A nanobody against the arsenical resistance repressor ArsD

The surface our nanobody covered was a short strand and its neighboring helices and loops on ArsD, the arsenical resistance operon transcriptional repressor from Lentisphaerota. It offered exposed backbone and a nonpolar patch bordered by acidic side chains. Every structure and outcome here came from computation, and none from an experiment.

The target sequence was: MKTLKIYDPPMCCSTGVCGPSVNSELVSFAGTVNGLKKAGINVERYNLSQQPQAFVMNPEVQRFLKEKGQQGLPIIFFNDDVAFEGRYPSRQELLDIVNIDSFPSENCKCKEGSKCCSGN

The starting nanobody was: QVQLVESGGGSVQAGGSLRLSCVASGDIYSIRLMGWFRQAPGKEREGVAALSVRTGTTYYADSVKGRFTVSLDNAKNTVYLQMNSLKPEDTALYYCAANRLIAPMLRYPERVDYWGQGTQVTVSA

This is the structural model for those sequences.
Amino acid sequence: MKTLKIYDPPMCCSTGVCGPSVNSELVSFAGTVNGLKKAGINVERYNLSQQPQAFVMNPEVQRFLKEKGQQGLPIIFFNDDVAFEGRYPSRQELLDIVNIDSFPSENCKCKEGSKCCSGN
Amino acid sequence: QVQLVESGGGSVQAGGSLRLSCVASGDIYSIRLMGWFRQAPGKEREGVAALSVRTGTTYYADSVKGRFTVSLDNAKNTVYLQMNSLKPEDTALYYCAANRLIAPMLRYPERVDYWGQGTQVTVSA
């Protein structure tokens, strides 16, 4: 099972839309994550202000916070290994990490109507 | 703070085999991914194979899948690339790479934290 775990810095809502400013990268990130959920990726997402217990219960996150502080967030895991830290990855980077073990095959040539060309 | 030293390059006939080695030293406990890139003349550097240090999971470019095997000797801090059934198209300068994250560095050479100097592999027809 492919699992993405996202540990956000303190924020007042999971969409990143709080207060007088909107971070379009966080909105885009949330949209990509929602698309991954619909595609069957198991996603766990926590932020430090709303789900502090999730941070306490993950030893790797605790070590990260001790070394980098909360200013080093986000930290993002794919299958329990650290994939990104200190920034939100782009849509393409997220697609690439969830498919990191399946590069396009040269043995699977793109042909009209072939499923190989529609896969990531 | 991490140094990577490659060895094992050389010339071989098509269908032959070579094994590349890359010894890591320095602050290596921070490394989560080790792997190999290659660059043929006139082409961009491309990812070949990588291995997650913590999980042992391996990743391969489609062009080498089934022919190349990446492995790690933790006692020697050495990553290997076993290259079998070599083709002239595999001729390139091969670089060892290491990363503090498992981010998809094989597709993003600009995300690589540490590079080796490179070792030449030449495959003749």

Numbering runs sequentially along each chain, with no antibody scheme. At the start, the binder's CDR3 loop lay along the target strand, where its Ile102 and Ala103 made backbone hydrogen bonds to target Val82 and Ala83. The binder's Arg32 and Ser52 engaged target Asp81, while its Arg107, Tyr108 and Arg111 reached Asp96 and Glu93 on a target helix. Each round altered the running best, and changes always refer to the binder.

We began with L101S, in CDR3, where the leucine lay against target Val82, Ala83, Phe84 and Glu85. The change was predicted to be neutral and was not kept. Serine touched only the first two but added a hydrogen bond to the Ala83 backbone. The nanobody shifted, gaining salt bridges to target Asp81 and Glu67 and losing Ser52's hydrogen bond, so gains and losses may have balanced.

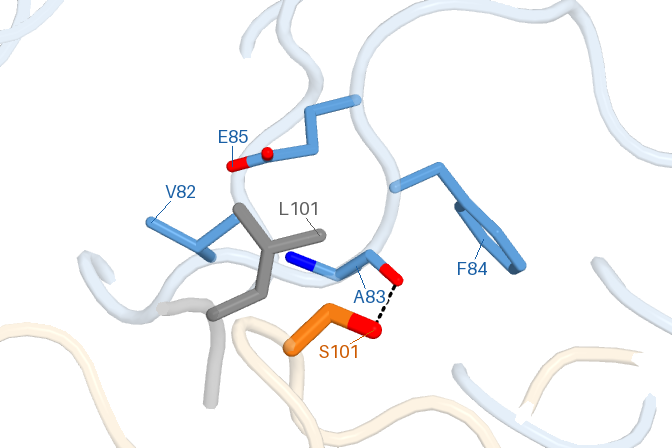
L101S beside Val82, Ala83, Phe84 and Glu85, with the old side chain gray, the new one orange and the target's residues blue. In every panel, a dashed line is a polar contact in that particular model; some don't hold up in repeat predictions, and the text doesn't count them.

Round two combined L101R/P104N/Y108P, all in CDR3. The leucine covered the target strand, the proline had no consistent contact, and the tyrosine touched target Glu93 and hydrogen-bonded to Asp96. The modelled interaction got much weaker, and the set was dropped. No reliable placement emerged, leaving no contacts to interpret. Removing one proline and adding another could have reshaped the loop, but no single change could be blamed.

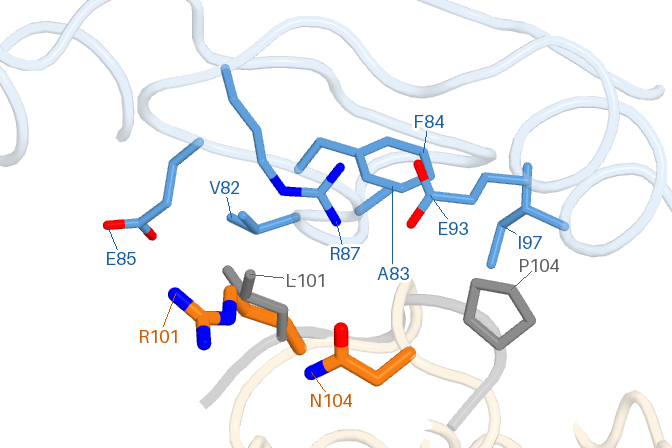
L101R and P104N with target Val82 to Glu85, Arg87, Glu93 and Ile97.

Next came A103G. This CDR3 alanine rested against target Ala83 and Phe84 and made a backbone hydrogen bond to Ala83. The modelled interaction got stronger, and this became the running best. Glycine gave up the side-chain contacts but kept the bond, and the nanobody resettled with its Arg54 against target Asp81. Perhaps losing the methyl group let the loop fit the strand more comfortably.

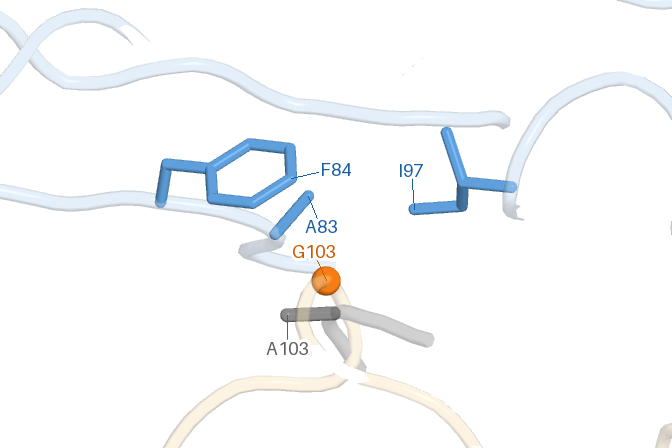
A103G next to target Ala83, Phe84 and Ile97.

In round four, S52Y replaced the CDR2 serine that hydrogen-bonded to target Asp81. The predicted effect was neutral, so serine stayed. Tyrosine preserved the bond and added contact with target Asp81 and Ile100, while the binder's Tyr108 lost touch with Glu93. There seemed to be room for a large residue here, though filling it brought no clear gain.

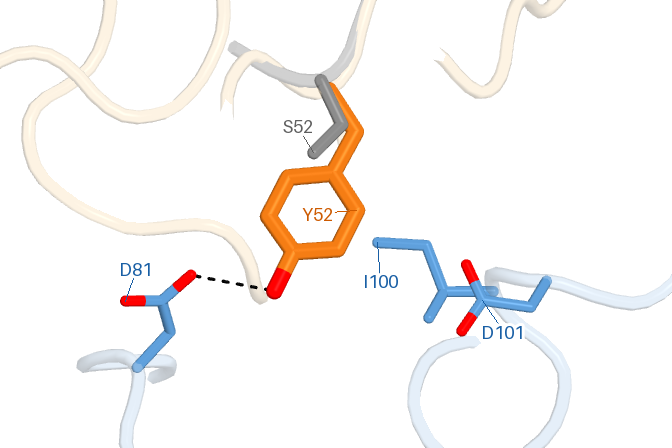
S52Y near target Asp81, Ile100 and Asp101, with the old binder laid onto the new pose.

L101F returned to the leucine spanning target Val82 through Glu85. It was predicted to be deleterious and was set aside. Phenylalanine reached only Val82 and Glu85. A rigid ring probably could not nestle against the middle of the strand as leucine and the much smaller serine did.

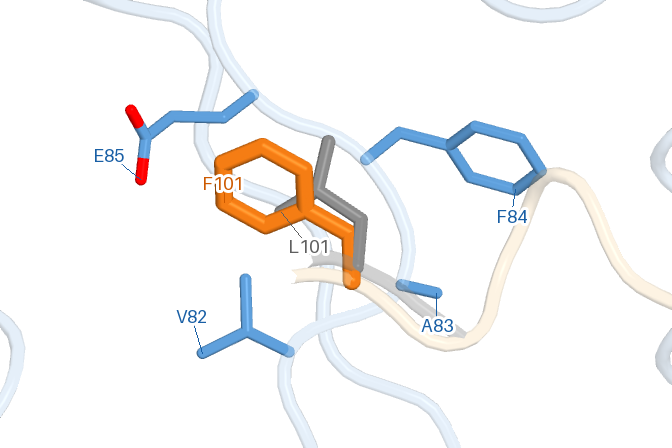
L101F along target Val82, Ala83, Phe84 and Glu85.

Round six was G103W, at the glycine whose backbone bonded to target Ala83. The modelled interaction weakened sharply, and glycine remained. Tryptophan reached target Phe84, Glu93 and Ile97, but the backbone bond vanished and the nanobody moved. Its bulk likely pried the loop off the strand, which fitted the earlier preference for glycine over alanine.

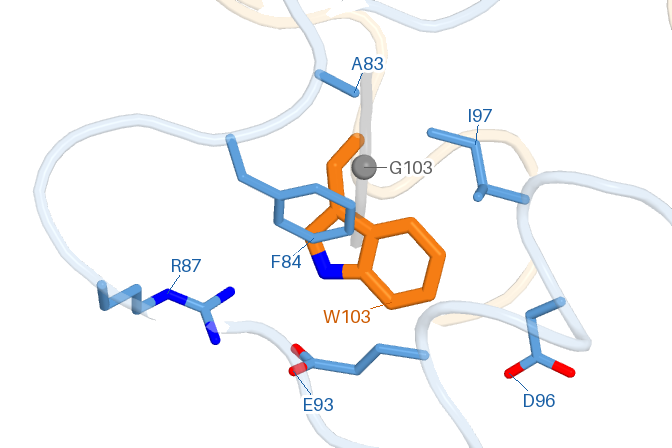
G103W among target Ala83, Phe84, Arg87, Glu93, Asp96 and Ile97.

With Y59H we came to a CDR2 tyrosine that leaned on target Ile100. The modelled interaction was essentially unchanged, and the running best stood. Histidine left Ile100 and only grazed target Asp96 and Asn99, suggesting that this particular contact was dispensable.

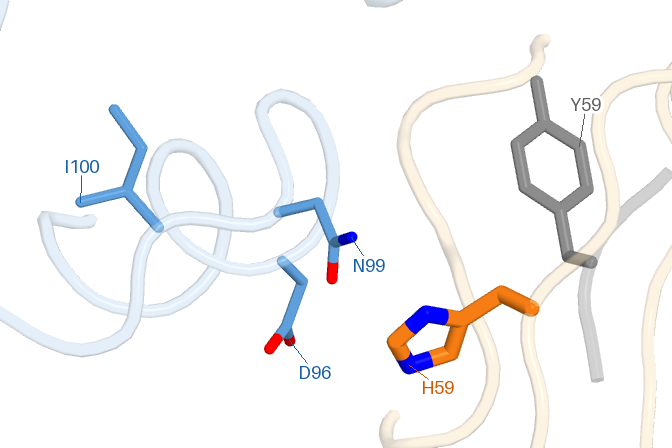
Y59H near target Asp96, Asn99 and Ile100.

Round eight tried R111W, where the CDR3 arginine lay against target Arg87 despite their shared positive charge. The prediction was strongly deleterious, and arginine was retained. Tryptophan touched target Glu93, but the nanobody moved, losing Gly103's bond to target Ala83 and Met105's contact with target Ile97. Any relief of repulsion was apparently outweighed by disturbing the rest of the loop.

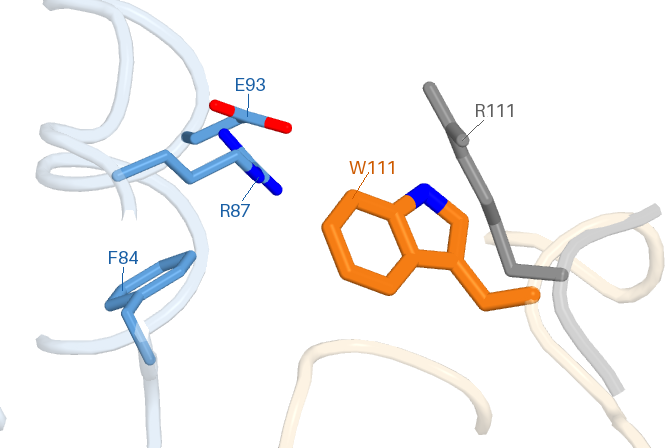
R111W with target Phe84, Arg87 and Glu93, the old binder laid onto the new pose.

Then came Y59W/L101G/Y108F. Tyr59 had touched target Ile100, Leu101 the strand, and Tyr108 target Glu93 and Asp96. Together they made the modelled interaction weaker, and none was kept. Tryptophan met target Ile100 and Phe103, while glycine only brushed the strand. Phenylalanine lay against target Gln92, Glu93 and Asp96 but had no hydroxyl to bond with Asp96. The binder's Arg32 also lost its salt bridge to Asp81, so several losses could have contributed.

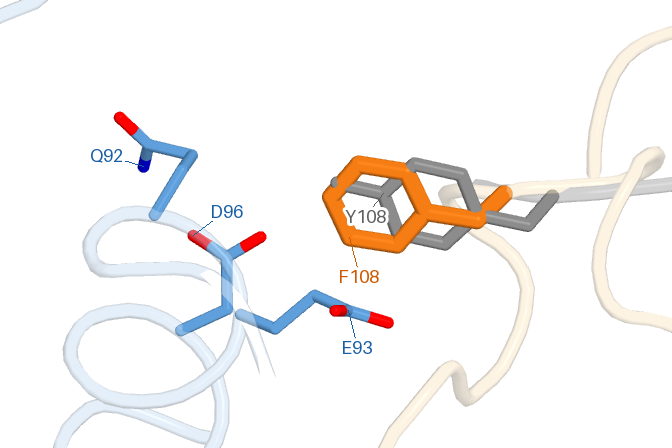
Y108F beside target Gln92, Glu93 and Asp96.

Round ten brought Y59R/I102Y/G103K. Tyr59 sat against target Ile100, Ile102 touched target Asp81, Ala83 and Ile97 while bonding to Val82, and Gly103 bonded to Ala83. The set was predicted to be highly deleterious and was discarded. In a shifted complex, arginine bonded to the backbone of target Asp96 and Ile97, and tyrosine reached target Phe78 while keeping the Val82 bond. Lysine touched Phe84 but lost the Ala83 bond. That echoed tryptophan at the same position, although this round did not isolate the cause.

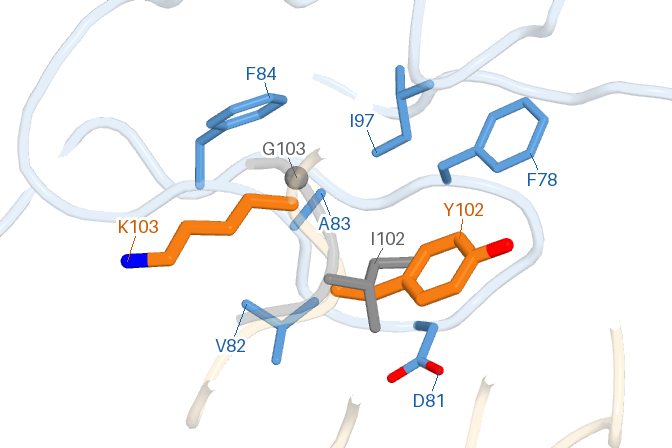
I102Y and G103K with target Phe78, Asp81 to Phe84 and Ile97.

R54L/I102V/Y108H followed. In CDR2, Arg54 formed a salt bridge with target Glu60, bonded to the Asp80 backbone and touched Asp81. Ile102 bonded to the target strand and reached Ile97, and Tyr108 bonded to Asp96. The modelled interaction became far weaker, so we kept the running best. Leucine lost the arginine's polar contacts, valine no longer reached Ile97, and Arg32's bridge to Asp81 disappeared, although histidine preserved the tyrosine's contacts. Losing charge pairs along an acidic edge was a plausible, unproven explanation.

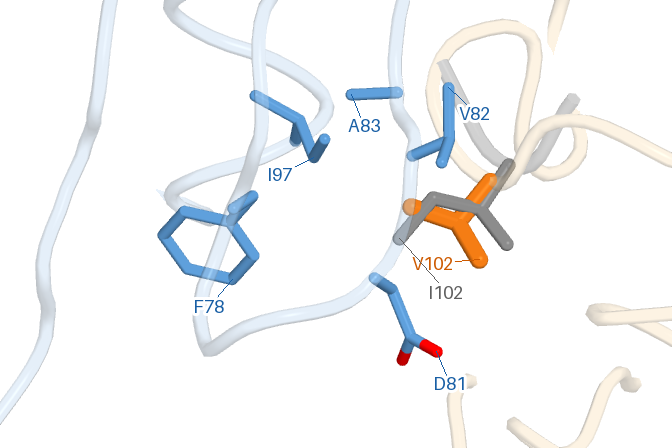
I102V beside target Phe78, Asp81, Val82, Ala83 and Ile97.

Round twelve, Y59D, revisited the tyrosine on target Ile100. A large weakening was predicted, and the change was rejected. Aspartate found no lasting partner, and the displaced nanobody lost its hydrogen bonds to target Asp81 and Ala83 from Ser52 and Gly103. Since histidine had been tolerated, the likelier problem was adding negative charge near an acidic surface.

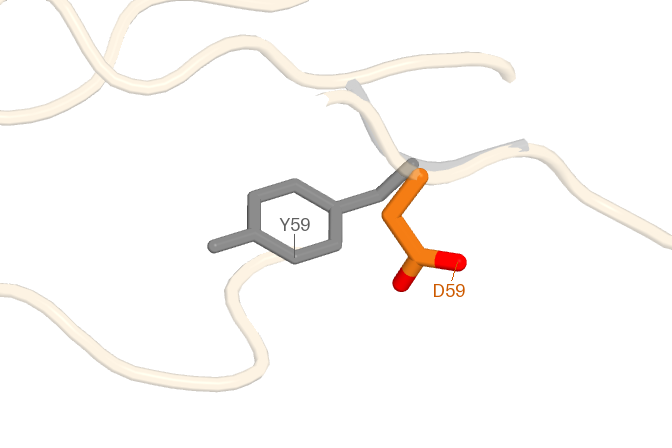
Y59D, with the old binder laid onto the new pose and no target residue close enough to be drawn.

Y108R replaced the tyrosine that touched target Glu93 and hydrogen-bonded to Asp96. The modelled interaction got weaker, and tyrosine stayed. Arginine only skimmed Glu93 and formed no salt bridge. Complementary charge seemingly could not replace a well-placed ring and hydrogen bond.

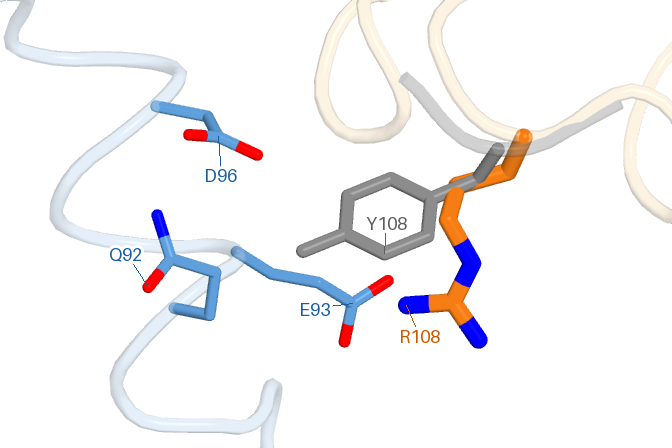
Y108R facing target Gln92, Glu93 and Asp96.

Round fourteen combined S52R/L101S/R107K. Ser52 bonded to target Asp81, Leu101 covered the strand, and Arg107 in CDR3 paired with target Asp96. The combination was predicted to be beneficial and became the running best. Arg52 made a salt bridge to Asp81, Ser101 bonded to the Ala83 backbone while touching Val82 and Phe84, and Lys107 kept the Asp96 bridge. The nanobody also shifted, pairing its Arg100 with target Glu67. The added charge pairs may have helped, but L101S alone had been neutral in an earlier background, and neither of the other changes was tried separately.

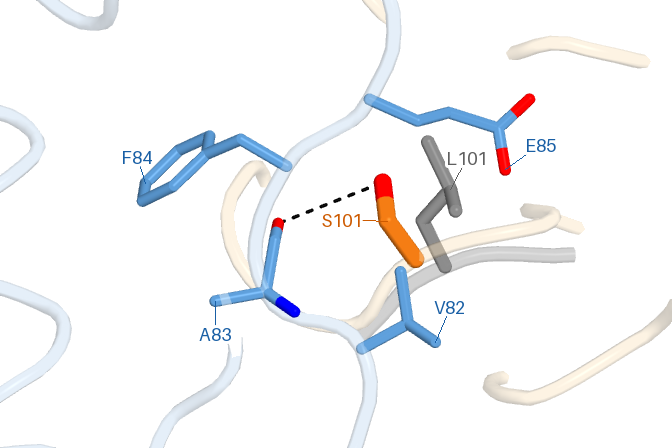
L101S against target Val82, Ala83, Phe84 and Glu85.

On that design came S30T/I102L/L106I. Ser30 in CDR1 and Leu106 in CDR3 had no regular target contact, while Ile102 touched target Asp81 and Ile97 and bonded to Val82. The modelled interaction got stronger, and all three were carried forward. Leu102 kept the backbone bond and traded Ile97 for target Ile100, Thr30 just reached target Glu67, and Ile106 stayed clear. Salt bridges appeared from the binder's Arg54 to target Asp81 and from its Arg111 to Glu93. A subtle reseating may explain the gain, which could not be assigned to one change.

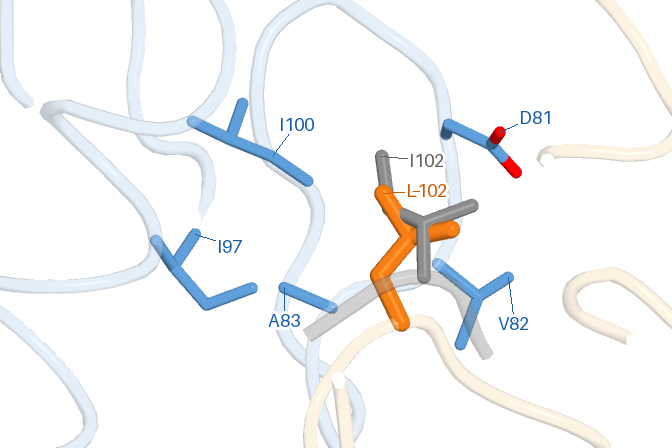
I102L with target Asp81, Val82, Ala83, Ile97 and Ile100.

That design was the overall best, carrying S30T/S52R/L101S/I102L/A103G/L106I/R107K. Its interface was modelled with confidence, and its predicted interaction was far stronger than at the start.

Its sequence was: QVQLVESGGGSVQAGGSLRLSCVASGDIYTIRLMGWFRQAPGKEREGVAALRVRTGTTYYADSVKGRFTVSLDNAKNTVYLQMNSLKPEDTALYYCAANRSLGPMIKYPERVDYWGQGTQVTVSA

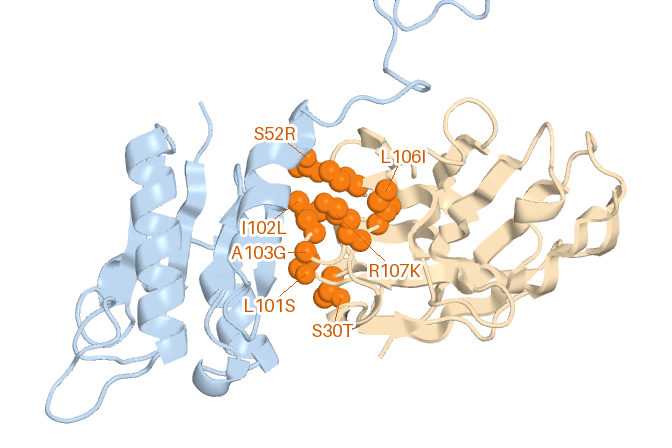
The whole final complex, with the target pale blue, the binder pale orange and the side chains that differ from the start as orange spheres.

So what did this target want? The predictions favored a CDR3 held close to the target strand, with backbone bonds to Val82 and Ala83. That meant glycine at binder position 103, a medium aliphatic residue such as leucine at 102, and serine or leucine at 101. Around this core they favored well-placed positive charges: binder arginines at 32, 52 and 54 around target Asp81, at 100 near Glu67 and Glu85, and at 111 near Glu93, with lysine or arginine at 107 for Asp96. Tyrosine suited binder position 108, bonding to Asp96, while the binder's Tyr59 and Met105 covered the nonpolar patch around target Ile100 and Phe103. The predictions argued against bulky rings at binder positions 101, 103 and 111, an acid at 59, and swapping the ring at 108 for arginine merely because acids lay nearby.